Nanobody design against a divergent AAA domain protein

The target is a divergent AAA domain protein from Coriobacteriia, possibly a single domain of it.

Target sequence: MQLPLDNNDPGFFAEADENQYFDRKSARLNPKETARHICAFANASGGKLVIGIEDDGTVTGFKRGGARSIEEFEQAALAGCEPVPEVHPARIPVTNSRGEDDRILVLEISPSSGHVISRRSDKAVFLR

Starting nanobody, numbered sequentially along the chain: EVQLVESGGGLVQAGGSLRLSCVASGITGRPSPMAWYRQPPGNERDWVATIVDTKTVYADSVKGRFTVSRDNAKNTLYLQMNSLEPEDTATYYCWDWDLDIWGQGTLVTVSS

Folding the sequences together gives this model.
Amino acid sequence: MQLPLDNNDPGFFAEADENQYFDRKSARLNPKETARHICAFANASGGKLVIGIEDDGTVTGFKRGGARSIEEFEQAALAGCEPVPEVHPARIPVTNSRGEDDRILVLEISPSSGHVISRRSDKAVFLR
Amino acid sequence: EVQLVESGGGLVQAGGSLRLSCVASGITGRPSPMAWYRQPPGNERDWVATIVDTKTVYADSVKGRFTVSRDNAKNTLYLQMNSLEPEDTATYYCWDWDLDIWGQGTLVTVSS
């Protein structure tokens, strides 16, 4: 069993292959789209969704242009999913690709037990 | 077209209170999750509070002092701010999750 990315290591998140338990996304992602990904994880086996790392592994954080607020991503499960899935956010300090002190956000998403998680606005269901 | 309009800002002494309003025009149907944010002068926009249905969540810096409420019949979101401190000085914005729109903001200045 793959451990749940034990230490929330930014270097591991930057280099690891994405899989059914792990995705990374830019902080430019619309938080509504974050809610969709949260739903998909919760309807599957759970996992970690990391915000602030580009698809190619570049750690851009939240100080990059066009980034949405870290708080919007932290609220995505509450505001965007129904029923509300169990999500544990963690802000992790990093040095971003421009050499600045910055952060990434790790959303640890538990699998839903006995409920299908849908997008709150239109009841759409997402799987992965 | 849907618009969010904040009001109620102004100058207040430390320890005072203000009530902000955010009126949503053109909205019908299920109430959207909504939030208050604030932008202190020269700083980034910070989250203040969120309401989803009847559930409310607050930033640690405002817990116990600020209260969010909503009157769905009036399409109005409120922020009651008590025990104001100079650090609360900011432009306050309301935000609608479903529509991803922001109001124009209302300035709150807390003097010491």

All structures and effects on binding described here are computed predictions, not measurements.

In round 1, the T50P change is predicted to compromise affinity for the target. The binder's Thr50, in CDR2, only grazes the target's Gln75, yet with proline there the complex cannot be modelled reliably. Proline lacks both a hydroxyl and a backbone NH and may disturb the local fold. The starting design remains the incumbent.

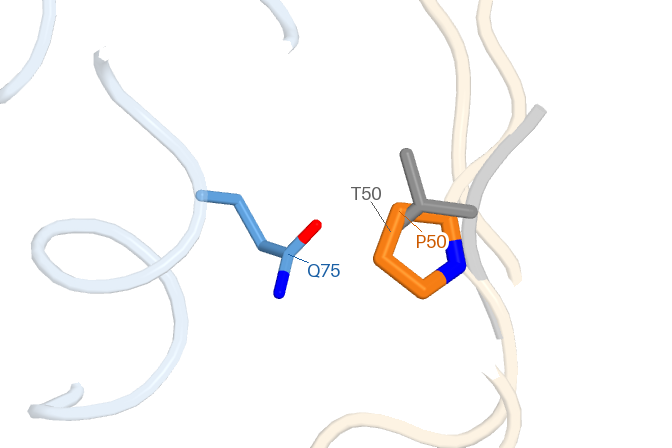
T50P laid onto the earlier pose near target Gln75, with the old side chain gray, the new one orange and target residues blue. Here and below, any dashes link polar atoms that lie close in one sampled model; the description keeps to bonds found in a majority of the models.

After W97R in round 2, the binder is expected to hold the target far more loosely than the incumbent does. Trp97 in CDR3 lies against the target's Pro31, Lys32, Ala35, Ala76, Ala79 and Gly80, while the arginine variant finds no convincing placement. A positive charge probably suits this mostly nonpolar patch poorly. Trp97 stays.

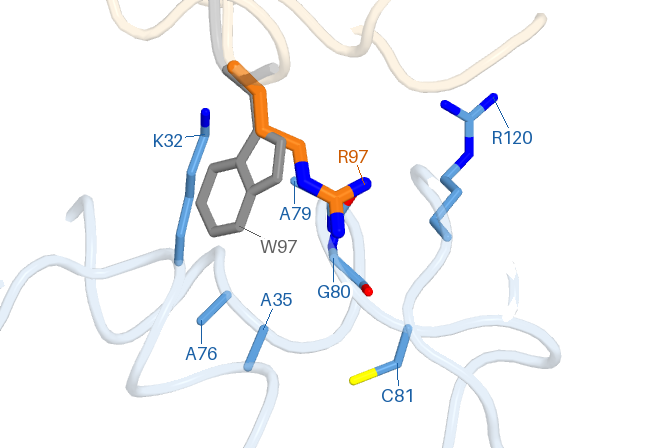
W97R laid onto the earlier pose, with target Lys32, Ala35, Ala76, Ala79 and Gly80.

In round 3, T50K is predicted to weaken binding. Threonine's light touch on target Gln75 gives way to an uncertain pose, so no new contacts can be read. A long, charged lysine may fit badly where a compact residue sat, and the change is dropped.

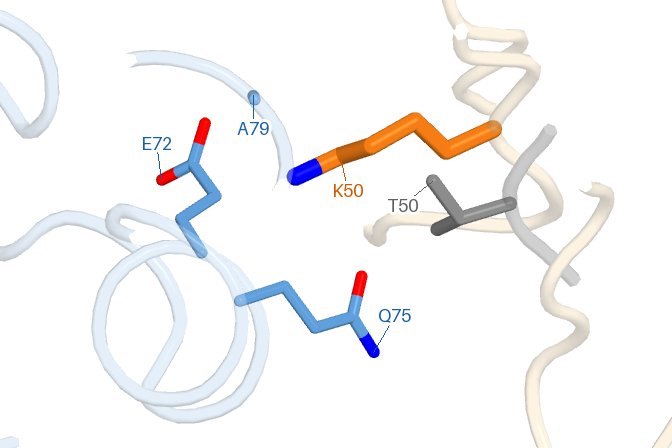
T50K with target Glu72, Gln75 and Ala79.

Following P33R in round 4, predicted binding is reduced. Pro33 in CDR1 rests on the target's Ala79 and Arg120. Arginine keeps the Ala79 contact and hydrogen bonds to that residue's backbone, but leaves Arg120, and the binder shifts. Its framework Tyr37 gains hydrogen bonds to target Glu74 and Gln75, while its Arg30 loses a salt bridge to target Glu82. The larger side chain seems to fit only by displacing the binder, and Pro33 is kept.

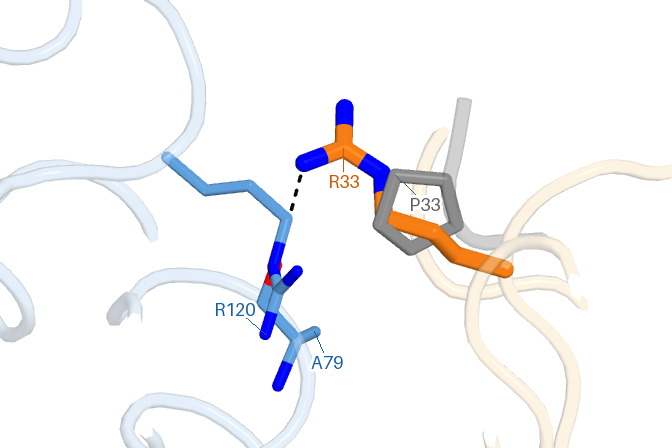
P33R with target Ala79 and Arg120.

In round 5, engagement of the target by the variant carrying V52I and D98F is predicted to intensify greatly. In CDR2, Ile52 keeps valine's contacts with target Leu78 and Ala79 but no longer reaches Arg120. In CDR3, Phe98 retains aspartate's backbone hydrogen bond to target Lys32 and adds packing against Arg120 and Ser121. The binder's Thr50 also settles against Gln75. Extra nonpolar bulk and an aromatic ring beside an arginine are both plausible benefits, but their shares cannot be separated. This variant becomes the incumbent.

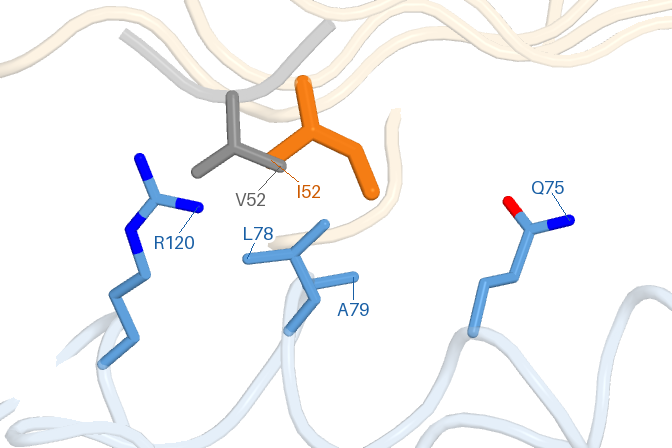
V52I with target Gln75, Leu78, Ala79 and Arg120.

The S32D change in round 6 is predicted to compromise affinity severely. Ser32 in CDR1 has no steady contact with the target, and aspartate merely brushes target Arg120 without forming a salt bridge. The pose moves: the binder's Glu44 pairs with target Arg91, but its Arg30 parts from Glu82 and its Tyr37 trades hydrogen bonds with Arg68 and Glu72 for one with Gln75. The effect may be indirect, through the shape of CDR1. Ser32 stays.

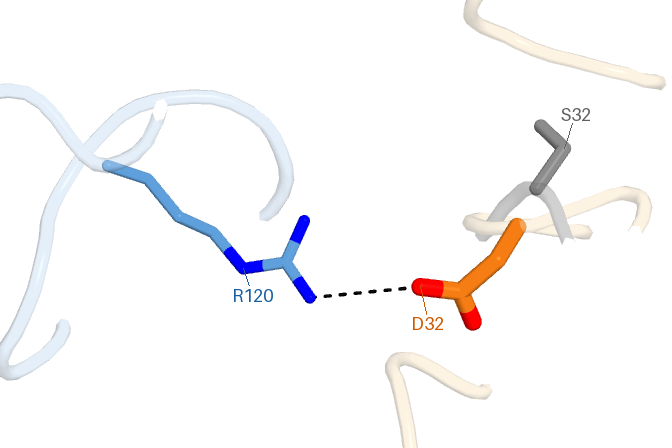
S32D near target Arg120, with the old binder laid onto the new pose.

After I52Y and V57R in round 7, the modelled hold on the target is much looser than the incumbent's. In CDR2, Ile52 sits against target Leu78 and Ala79, and Val57 just reaches Gln75. The variant has no trustworthy pose. Tyrosine could crowd the helix, or arginine could put a charge where it is unwelcome, but neither is tested alone. Both are dropped.

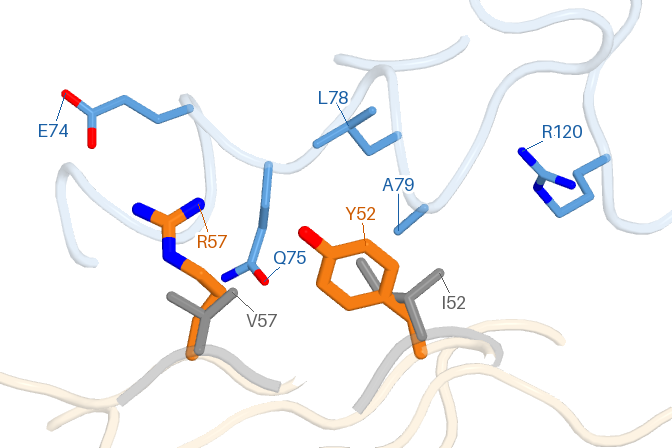
I52Y and V57R with target Glu74, Gln75, Leu78, Ala79 and Arg120.

Round 8 tries P33R on the current incumbent, where it is predicted to weaken binding sharply. Proline here touches only target Ala79. Arginine again bonds to the Ala79 backbone, and now also presses against target Arg120, bringing like charges together. The binder shifts, losing the bonds from its Arg30 to Glu82 and from its Tyr37 to Arg68. Bulk is the likely problem in both backgrounds, with repulsion perhaps adding to it here. Pro33 remains.

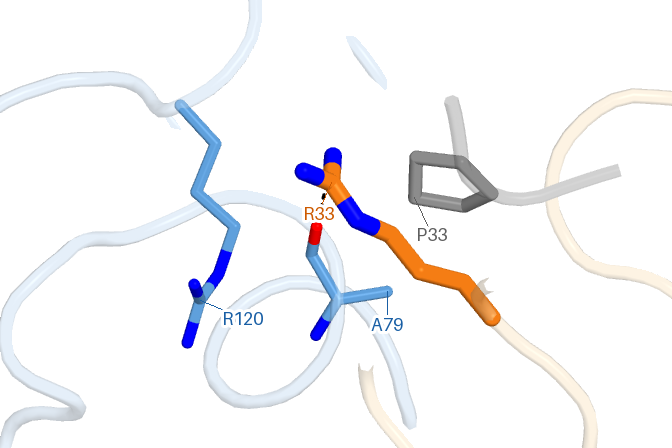
P33R with target Ala79 and Arg120.

Following P33A and T50N in round 9, predicted binding is greatly reduced. In the incumbent, Pro33 contacts target Ala79, and Thr50 both touches and hydrogen bonds to Gln75. With the two replaced, the model cannot place the binder with confidence. Losing proline's rigidity or threonine's fit could each matter, and neither change is carried forward.

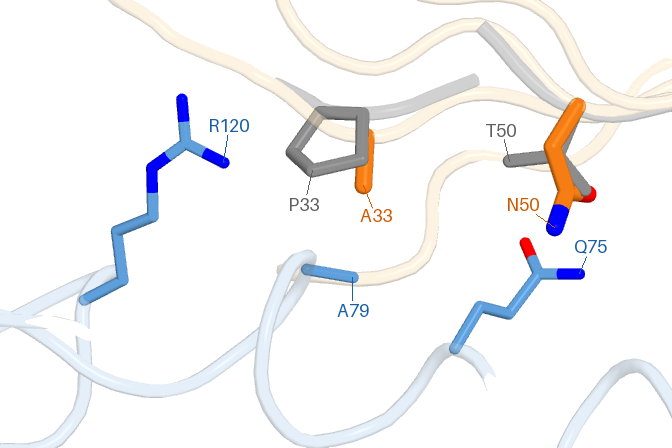
P33A and T50N laid onto the earlier pose, with target Gln75, Ala79 and Arg120.

In round 10, engagement by the V57L variant is predicted to intensify markedly. Valine at this CDR2 position hardly reaches target Gln75, whereas the longer leucine packs against it. The binder's framework Trp47 regains contact with Gln75 too, and its Tyr37 moves from target Arg68 and Glu72 to hydrogen bond with Ser69. Leucine probably fills a gap beside the helix, helping to enclose the glutamine. This variant is the new incumbent.

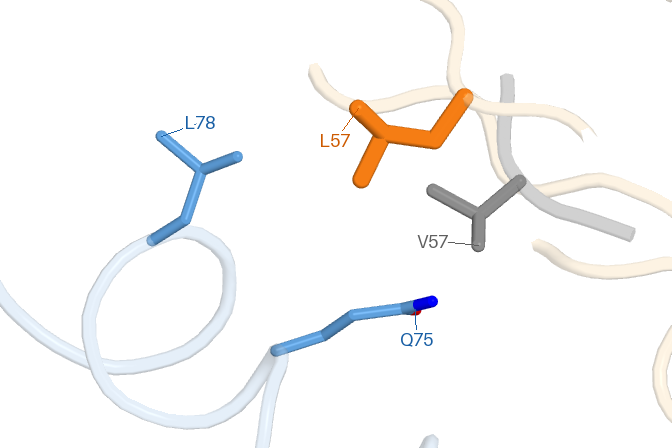
V57L with target Gln75 and Leu78.

The W97I change in round 11 is predicted to spare affinity, leaving it about the same. Trp97 now covers target Pro31, Glu72, Ala76 and Ala79, and isoleucine keeps only Ala79. The contacts do not explain why so much can be given up. Set beside the arginine result on the starting design, this suggests that nonpolar character matters more here than size. With no clear gain, Trp97 stays.

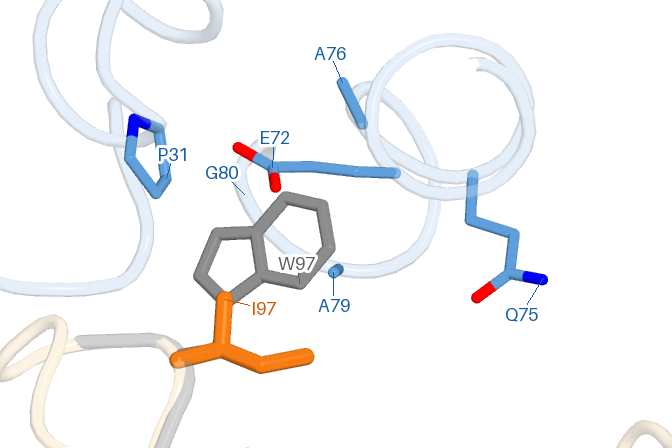
W97I with target Pro31, Glu72, Gln75, Ala76, Ala79 and Gly80.

After T50N alone in round 12, the binder is expected to hold the target far more loosely than the incumbent does. Asparagine preserves threonine's hydrogen bond to target Gln75 but loses the packing against it. The binder's Trp47 also leaves Gln75, and its Tyr37 swings from Ser69 back to Arg68 and Glu72. A hydrogen bond is apparently not enough. As proline and lysine also fare worse, threonine's compact, branched shape probably matters, and it is retained.

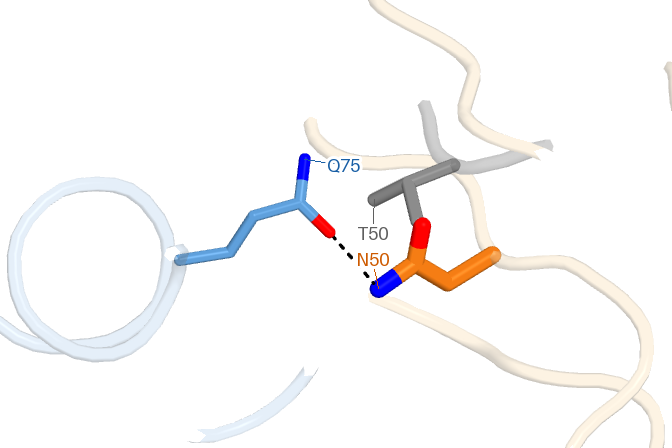
T50N with target Gln75.

In round 13, F98N together with D100E is predicted to weaken binding substantially. In CDR3, Asn98 makes a backbone hydrogen bond to target Lys32 but lacks phenylalanine's contacts with Arg120 and Ser121. Asp100 touches target Pro31 and forms a salt bridge with Arg68, whereas the longer Glu100 hydrogen bonds to Asn30 and pairs with Lys32. The binder's Trp95 comes away from Pro31 and Glu72 as well. The new polar contacts seem not to repay the lost packing, though neither change can be blamed alone. Both are dropped.

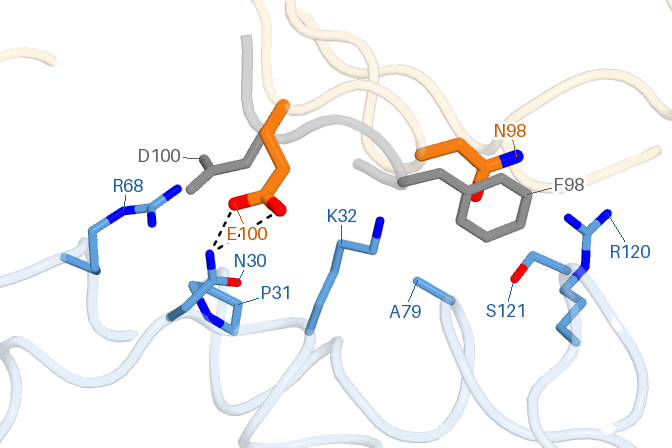
F98N and D100E with target Asn30, Pro31, Lys32, Arg68, Arg120 and Ser121.

Following R30E in round 14, predicted binding is essentially unaltered. Arg30 in CDR1 forms a salt bridge with target Glu82 and hydrogen bonds to the backbone of Arg120, while lying near that residue's positive charge. Glutamate gives up these interactions and pairs with target Lys123. This loop region offers a partner for either charge, so the exchange plausibly evens out. The incumbent keeps Arg30.

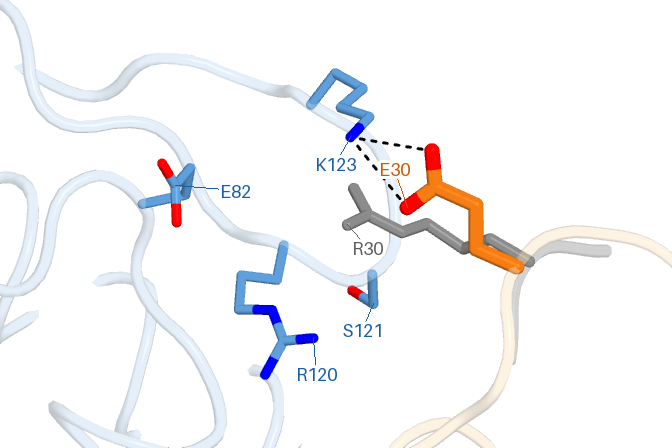
R30E with target Glu82, Arg120, Ser121 and Lys123.

In round 15, engagement by the D53K variant is predicted to wane steeply. Asp53 in CDR2 forms a salt bridge with target Arg120, and with lysine no dependable pose emerges. The reversal probably turns attraction into repulsion. Asp53 is kept.

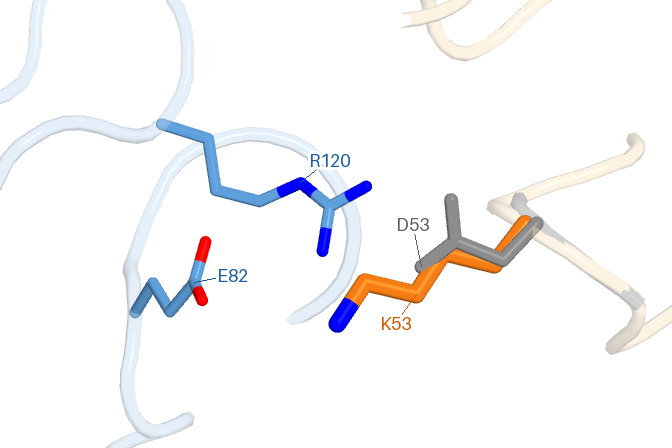
D53K laid onto the earlier pose, with target Glu82 and Arg120.

In round 16, F98D combined with D100E is predicted to compromise affinity heavily. Asp98, the starting residue, makes its backbone hydrogen bond to target Lys32 but does not replace phenylalanine's contacts with Arg120 and Ser121. Glu100 again leaves Pro31 and Arg68 for Asn30 and Lys32. The binder's Trp95 loses Pro31 and its Tyr37 loses Ser69. The result resembles round 13, but both variants remove the ring and carry D100E, so the cause stays unresolved. The incumbent stands.

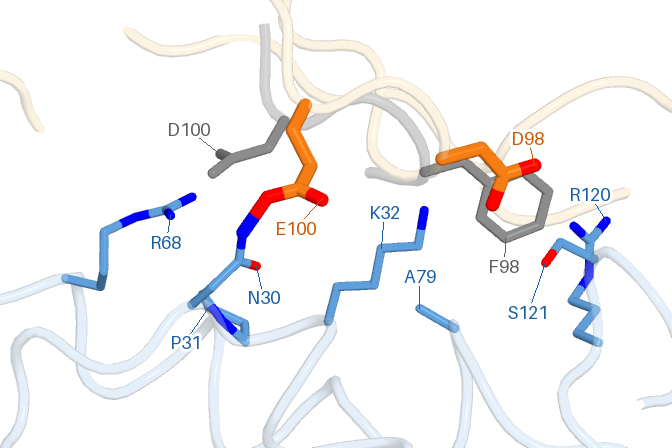
F98D and D100E with target Asn30, Pro31, Lys32, Arg68, Arg120 and Ser121.

The best design overall is the round 10 variant, carrying V52I, V57L and D98F. Its interface is modelled with confidence, and it is predicted to bind far better than the starting nanobody.

Final sequence: EVQLVESGGGLVQAGGSLRLSCVASGITGRPSPMAWYRQPPGNERDWVATIIDTKTLYADSVKGRFTVSRDNAKNTLYLQMNSLEPEDTATYYCWDWFLDIWGQGTLVTVSS

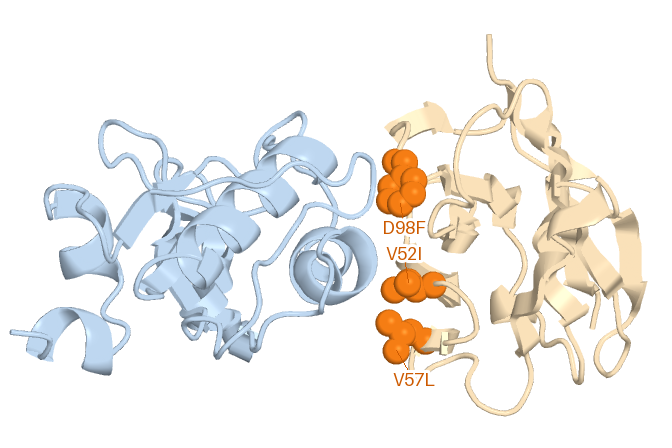
The final complex, with the target pale blue, the binder pale orange and side chains that differ from the start as orange spheres.

The predictions favor a binder that fits closely along the target helix running from Glu71 to Gly80. Target Gln75 is best surrounded by the binder's Trp47, Thr50 and Leu57, with threonine preferred at 50 and leucine the only change shown to help on its own. Target Leu78 and Ala79 appear to suit an aliphatic residue such as Ile52, with Pro33 alongside. Binder position 97 favors a nonpolar side chain, and either tryptophan or isoleucine serves.

Around that core, the predictions favor an acidic residue at binder position 53 facing target Arg120. Phe98 against Arg120 and Ser121, and Asp100 paired with Arg68, are also worth keeping, although they were changed only in combinations. Binder position 30 tolerates either charge. The changes to avoid are arginine at 33 or 97, lysine at 53, aspartate at 32, and proline, lysine or asparagine at 50, along with the pairing of Tyr52 with Arg57 and of a small polar residue at 98 with Glu100.